Nanobody Variants Against a BRO Family N-Terminal Domain

The target is the N-terminal domain of a bacterial BRO family protein.

Target sequence: MAKKEVITYSQQTFENIKHTDENGTEFWYARELQKALEYTEYGKFLPVIKKAIEACRKTGFDEGNHFAHVSEMVNIGSGAERKMDSYKLSRYACYLIVMNGDPRKEVIALGQTYFAVKTRQNEI

Starting nanobody: QLQLVESGGGLVQAGGSMRLSCAASGTIINYDMGWHRQAPGKQRELVAKIGIDETSYDDSVKGRFTISRDNTKNTVYLQMNSLKVEDTAVYYCAATENYGFGFSYWGQGTQVTVSS

Predicted starting complex, target first:
Amino acid sequence: MAKKEVITYSQQTFENIKHTDENGTEFWYARELQKALEYTEYGKFLPVIKKAIEACRKTGFDEGNHFAHVSEMVNIGSGAERKMDSYKLSRYACYLIVMNGDPRKEVIALGQTYFAVKTRQNEI
Amino acid sequence: QLQLVESGGGLVQAGGSMRLSCAASGTIINYDMGWHRQAPGKQRELVAKIGIDETSYDDSVKGRFTISRDNTKNTVYLQMNSLKVEDTAVYYCAATENYGFGFSYWGQGTQVTVSS
């Protein structure tokens, strides 16, 4: 597979788990992002999320605009479901998460490219 | 701390037009801006949002309302056409960081009353 085709395939992975609310605002669920970033256990992913929350706070942004606590229904076996803590994540939140991931993992580097953000003032 | 002040509300006859303005205390270039409204006894709802590359509208106002911004004047506008009695509400200007979902900065609101 050519390098361009591999990059396109990986970008589709993050795009396939993108959600859009009724007002056109894009977001991602933390448990879906966990799987796309190849974390097998949520407990190992959660510290990465918490570092991203702290980074968001240190920039002076309101973390509630980027990391919203939600409950997700998670299958716990035998058809049963339980509400488990999770996050609704903005594009900027996802960007901060991948910036705090292991930079040697290829999927982290691809995530950094996919979630790249821009501003109208300082896009360089 | 970004401060927002709305103006341009008042009484208007059904079928009429009105333009709301929102003056910001600082640069709005790196903010998503929005208009919300709250009718008596109802929850506040997002009416229109303008970001870096996108605008969006509630279905109830599509084709009638237009959000725009002038970053050089730090001002956001809501042009409201073909007004209906159901559009009667307090209208709030709001702002959040780009790529966010939620609004952290709010004006005090301006009343819009549409008479039949």
């Amino acid at each position: 597979m050519a390098k361009k085709e591999v990059i396109t395939y990986s970008q589709q992975t993050f795009e396939n788990i993108k959600h859009t609310d009724e007002n056109g605002t894009e977001f991602w669920y933390a448990r879906e992002l966990q799987k796309a970033l190849e974390y097998t256990e949520y407990g190992k992913f959660l510290p990465v999320i918490k570092k991203a929350i702290e980074a968001c706070r240190k920039t002076g942004f309101d973390e509630g605009n980027h990391f919203a606590h939600v409950s997700e229904m998670v299958n716990i076996g035998s058809g049963a479901e339980r509400k488990m803590d999770s996050y609704k994540l903005s594009r900027y939140a996802c960007y901060l998460i991948v910036m705090n991931g292991d930079p040697r993992k290829e999927v982290i580097a691809l995530g950094q490219t996919y979630f790249a953000v821009k501003t109208r003032q300082n896009e360089i | 701390q970004l401060q927002l002040v709305e103006s341009g509300g008042g009484l208007v006859q059904a079928g009429g037009s009105m333009r709301l303005s929102c003056a910001a205390s600082g640069t709005i270039i790196n903010y998503d801006m929005g208009w919300h409204r709250q009718a008596p006894g109802k929850q506040r709802e997002l009416v229109a949002k303008i970001g870096i590359d996108e605008t969006s509208y509630d279905d109830s106002v599509k084709g009638r309302f237009t959000i725009s911004r002038d970053n050089t004047k730090n001002t956001v506008y809501l042009q409201m056409n073909s007004l209906k009695v159901e559009d009667t509400a307090v209208y709030y200007c709001a702002a959040t960081e780009n790529y966010g979902f939620g609004f952290s900065y709010w004006g005090q609101g301006t009343q819009v009353t549409v008479s039949s």

Numbering is sequential along each chain, not by an antibody scheme. The site spans the target's loop and strand at E22–F27, the stretches G60–A68 and K88–Y92, and helical K118 and N122. The nanobody meets it largely through CDR3 and CDR2. All structures and outcomes here come from computation, not measurement.

1. Verdict on G100→E in the binder's CDR3? Prediction: Strongly detrimental. G100 lies just within reach of target T25, N65, H66 and S90, and the mutant cannot be placed reliably. There may be no room for a charged side chain.

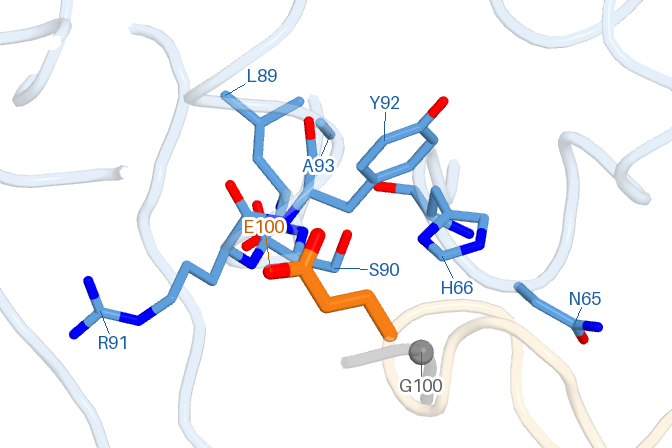
G100→E laid onto the earlier pose near target N65, H66 and S90, with the old side chain gray, the new orange and target residues blue. Each close-up shows one of several predicted models, with close polar atoms joined by dashes; a bond that most other predictions lack is treated as absent in the text.

2. Say whether G100→P raises predicted binding. Prediction: It doesn't; it lowers it sharply. Again no dependable pose emerges. Since two very different replacements fail, the loop probably needs glycine's small size or backbone freedom.

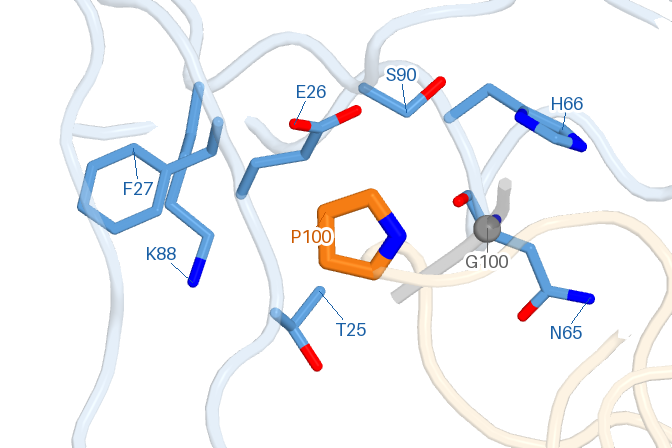
G100→P laid onto the earlier pose near target T25, N65, H66 and S90.

3. With I29→D/F101→L, would you expect a stronger or weaker binder? Prediction: Weaker. I29 in CDR1 rests against target R120, while F101 in CDR3 nestles among target N65–A68 and K88–S90. Losing hydrophobic bulk may hurt at either place, but the mutant's pose is uncertain.

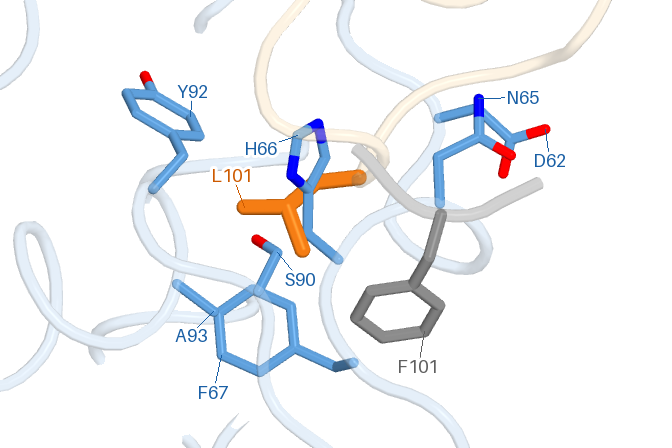
F101→L laid onto the earlier pose near target N65, H66 and S90.

4. What is the expected affinity change for I29→Y/N30→R? Prediction: A decrease. Both original CDR1 residues lie by target R120, N30 only loosely. An arginine might repel it, or tyrosine might crowd it; without a trustworthy pose, we cannot tell.

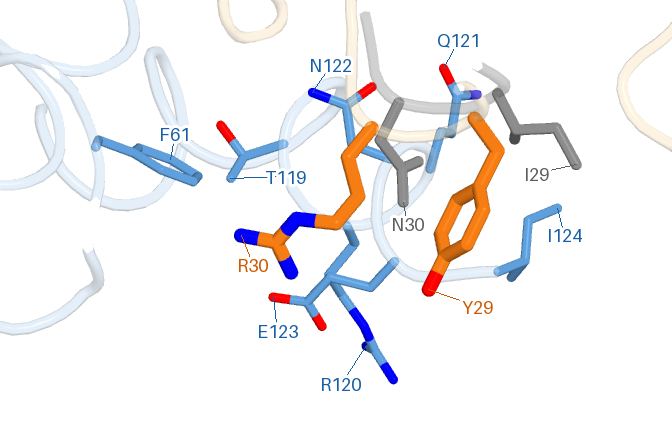
I29→Y/N30→R with target T119, R120 and Q121.

5. Is modelled binding better after S56→F, or not? Prediction: Better, yes. This CDR2 serine hydrogen-bonds to the backbone of target N23, whereas phenylalanine lies against N23 and G24. Glycine leaves the target backbone exposed, and covering it with a flat ring plausibly outweighs the lost bond. This mutant becomes the current lead.

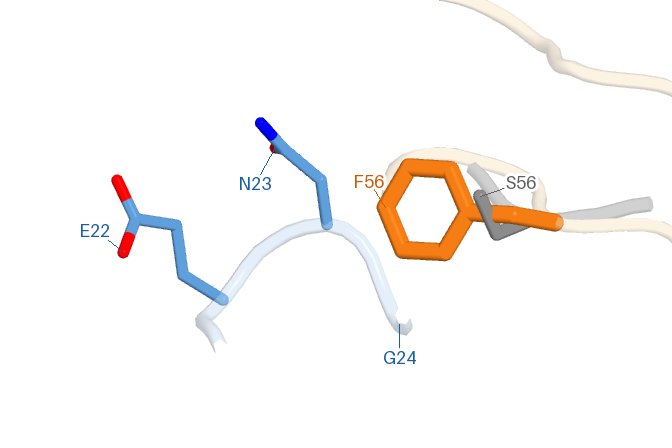
S56→F with target E22, N23 and G24.

6. Verdict on D53→W/F103→N? Prediction: Strongly detrimental. D53 in CDR2 forms a salt bridge with target K118, and F103 in CDR3 grazes target N65. The mutant has no settled placement. Losing the charge pair could explain this, as could losing a ring that supports CDR3.

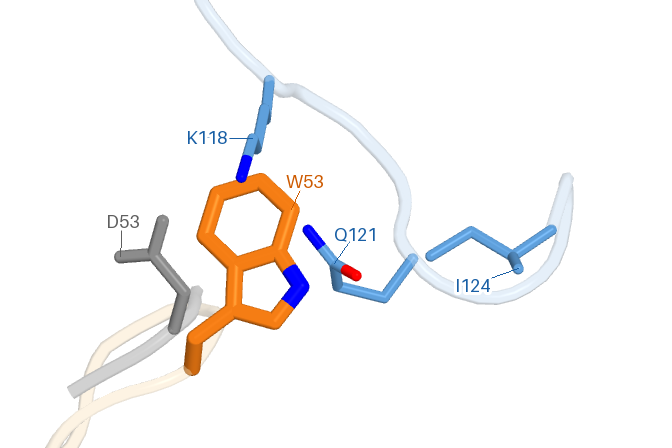
D53→W laid onto the earlier pose near target K118, Q121 and I124.

7. Say whether G102→H/S104→N raises predicted binding. Prediction: It does. In CDR3, position 102 keeps its backbone hydrogen bond to target N65, while 104 loses its bond to that residue. Nearby, binder E97 gains a hydrogen bond to target H66, and the F101 backbone gains another to N65, so the benefit may come from the loop resettling. Both edits enter the current lead.

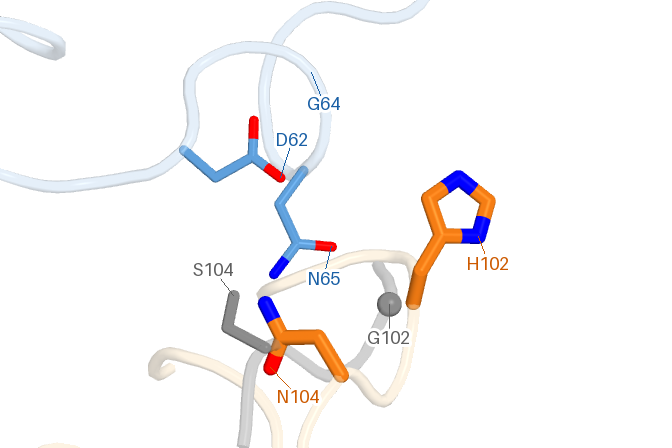
G102→H/S104→N with target D62, G64 and N65.

8. With N98→M/N104→S, would you expect a stronger or weaker binder? Prediction: Stronger. N98 in CDR3 only brushes target H66, but methionine packs against target Y92, a natural partner for a flexible, nonpolar chain. Position 104, serine again, stays peripheral, and binder K49 gains a hydrogen bond to the target's N23 backbone. The new packing may help, though neither edit is tested alone. Both carry forward.

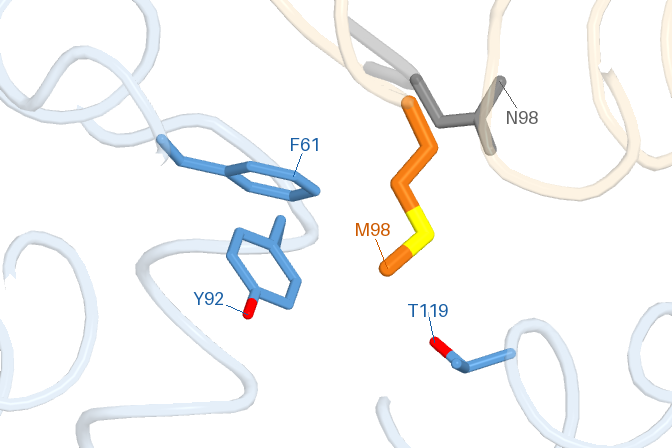
N98→M with target F61, Y92 and T119.

9. Is modelled binding better after I52→L/F101→L, or not? Prediction: No, it's worse. In CDR2, L52 reaches target K118 and R120, where I52 has no lasting contact in the current lead. L101 keeps the backbone bonds to target N65 but loses T25, F27, A68 and L89. Leucine seems to underfill the ring's pocket.

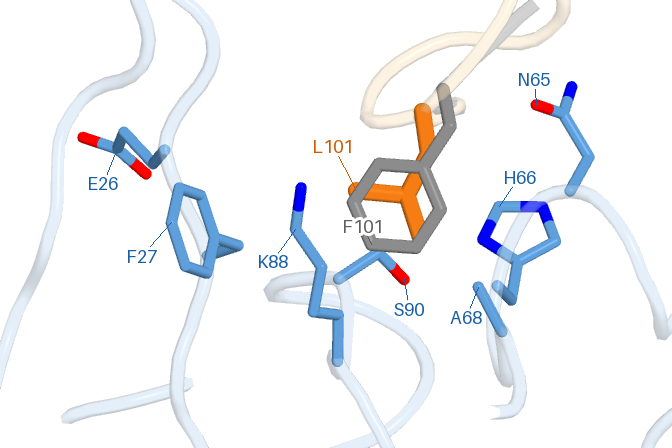
F101→L with target F27, N65, A68 and K88.

10. What is the expected affinity change for E97→H/M98→L? Prediction: None to speak of. H97 retains target F61 and H66 and picks up Y92, but gives up hydrogen bonds to D62 and N65. Position 98 shifts from target Y92 to N122. Gains and losses apparently cancel, and the current lead stays.

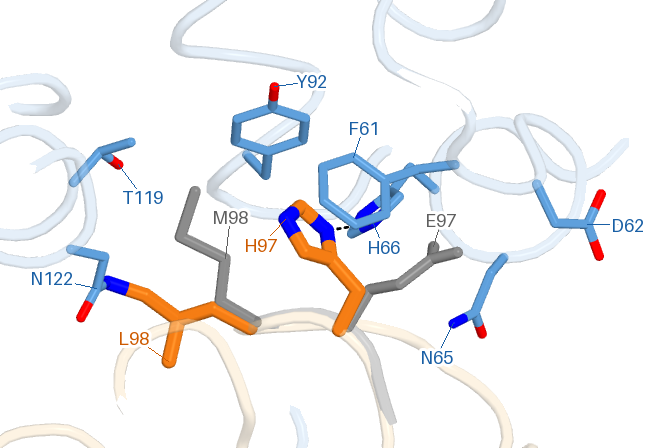
E97→H/M98→L with target F61, H66, Y92 and N122.

11. Verdict on F56→N/M98→E? Prediction: Strongly detrimental. Asparagine only skims target E22–G24, which the ring covers. E98 trades packing on target Y92 for a salt bridge with R120. A charge pair, costly to strip of water, seems poor compensation for both nonpolar contacts.

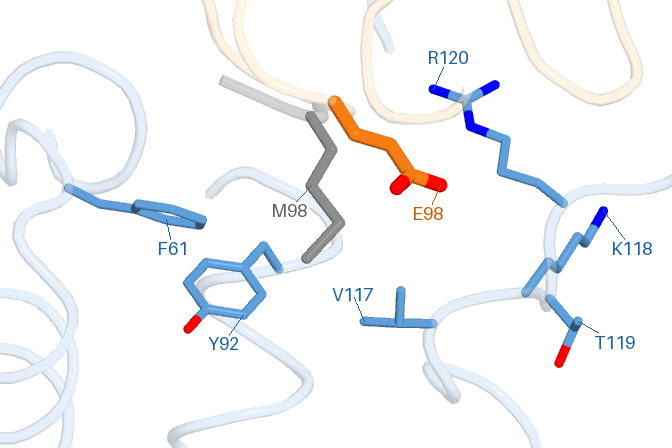
M98→E with target F61, Y92 and R120.

12. Say whether E54→G/H102→N raises predicted binding. Prediction: It doesn't; binding is about flat. Removing E54 from CDR2 eliminates both a salt bridge with target K118 and a likely repulsion from target E26, perhaps an even trade. N102 keeps the backbone bond to target N65. Neither edit is kept.

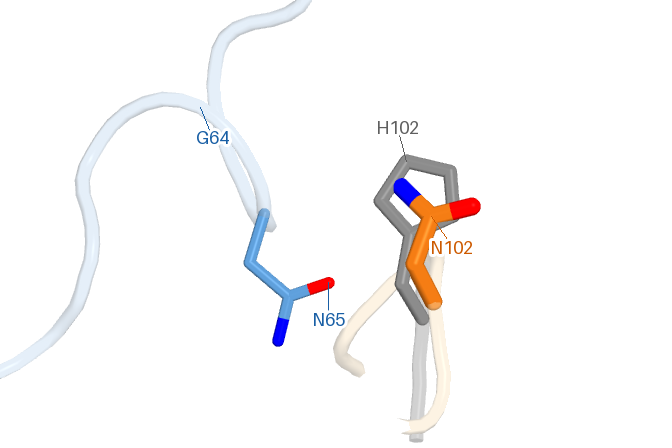
H102→N with target G64 and N65.

13. With I52→M/F101→V, would you expect a stronger or weaker binder? Prediction: Much weaker. No reliable complex emerges. I52 has no persistent contact to lose, so suspicion falls on short, branched valine replacing the ring among target F27, A68 and L89, though methionine could contribute.

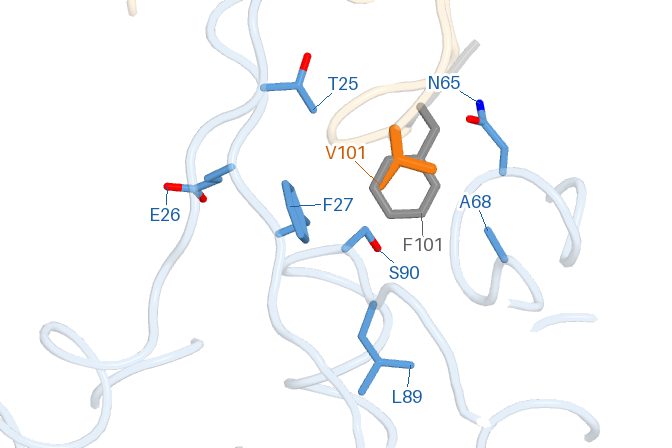
F101→V with target F27, A68 and L89.

14. What is the expected affinity change for T96→S/E97→F? Prediction: A large decrease. Serine preserves this CDR3 position's hydrogen bond to target N65. F97 contacts target F61 and Y92 but cannot reproduce glutamate's bonds to D62, N65 and H66. The tolerated histidine mutant keeps the H66 bond, which suggests that 97 needs some polar character.

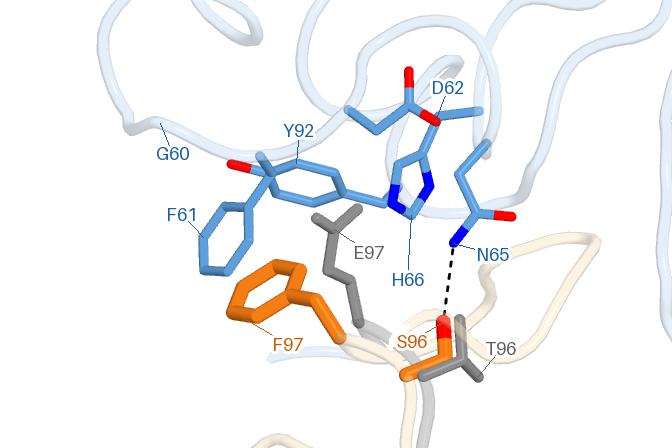
T96→S/E97→F with target F61, N65, H66 and Y92.

15. Is modelled binding better after D53→Q/F101→S, or not? Prediction: No, it's far worse. In the current lead, D53 makes only glancing contact with target K118 and N122, while F101 is extensively packed. Small, polar serine would presumably leave that pocket empty, although the mutant's placement is uncertain.

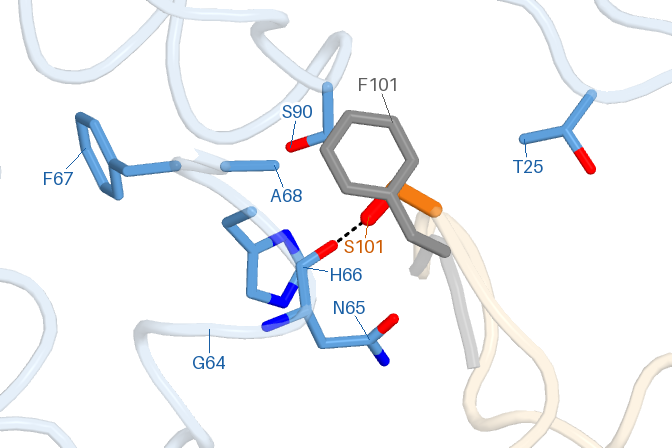
F101→S with target T25, H66, A68 and S90.

16. Verdict on F56→H/F101→T? Prediction: Strongly detrimental. The ring over target E22–G24 becomes more polar, and the ring beside target F27 and H66 disappears. No convincing pose remains to separate the two effects.

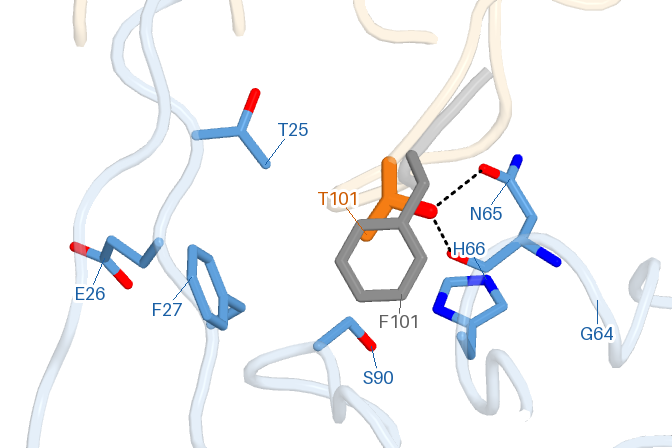
F101→T with target T25, F27, H66 and S90.

17. Say whether Y99→W raises predicted binding. Prediction: It doesn't; it lowers it. This CDR3 tyrosine leans on the target's helical R91 and Y92. Tryptophan keeps both and adds T119, so the contacts alone don't explain the loss.

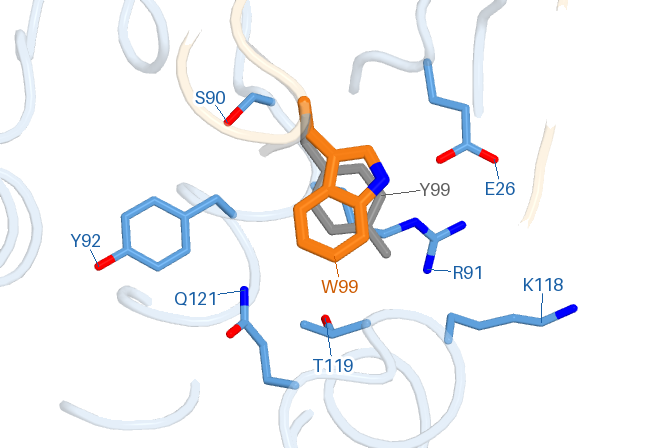
Y99→W with target R91, Y92 and T119.

18. With M33→I/H102→N, would you expect a stronger or weaker binder? Prediction: Neither; comparable to before. Position 33 in CDR1 has no stable target contact either way. Position 102 bonds to target N65 through its backbone, which probably explains why asparagine serves as well. The current lead stays.

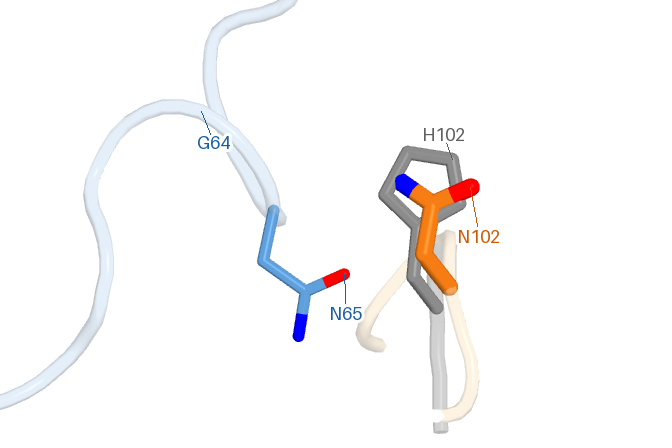
H102→N with target G64 and N65.

19. What is the expected affinity change for F56→S? Prediction: A decrease. Restoring serine reduces the packing on target E22–G24 to faint contact. Binder K49 also loses its bond to the target's N23 backbone, and binder E54 its salt bridge to target K118, suggesting that the ring steadies CDR2.

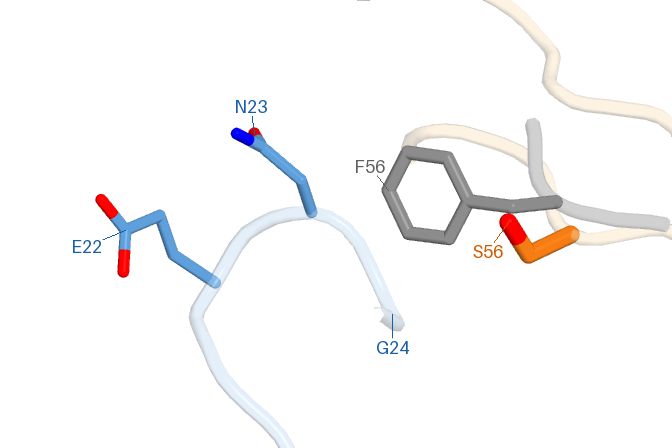
F56→S with target E22, N23 and G24.

The best design is mutant 8, carrying S56→F/N98→M/G102→H relative to the start. It is predicted to bind far better than the starting nanobody, with a confidently modelled interface.

Final sequence: QLQLVESGGGLVQAGGSMRLSCAASGTIINYDMGWHRQAPGKQRELVAKIGIDETFYDDSVKGRFTISRDNTKNTVYLQMNSLKVEDTAVYYCAATEMYGFHFSYWGQGTQVTVSS

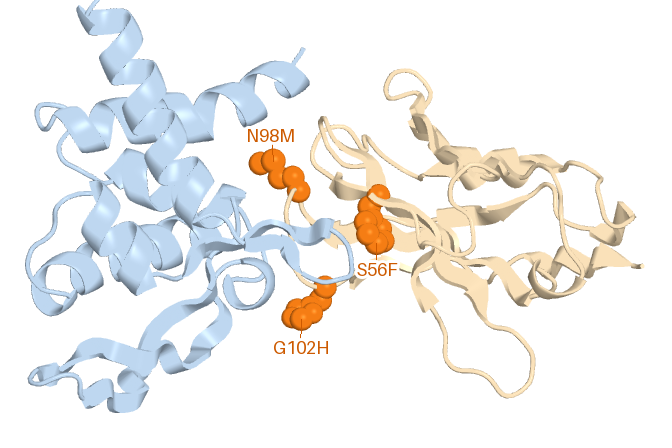
The final complex, with the target pale blue, the binder pale orange and side chains that differ from the start as orange spheres.

So what does this target want? The predictions favor a CDR3 that hydrogen-bonds to target N65 and H66, with phenylalanine at binder 101 filling the pocket beside them. They favor glycine at 100, tyrosine over tryptophan at 99, a nonpolar chain such as methionine at 98, and a hydrogen-bonding residue at 97. In CDR2, phenylalanine at 56 against target E22–G24 is the best-isolated gain, supported in both directions. Position 102 accepts histidine or asparagine.

The predictions disfavor glutamate or proline at 100 and small polar residues at 56. They also argue against phenylalanine at 97, glutamate at 98 and smaller side chains at 101, although that evidence comes only from paired edits.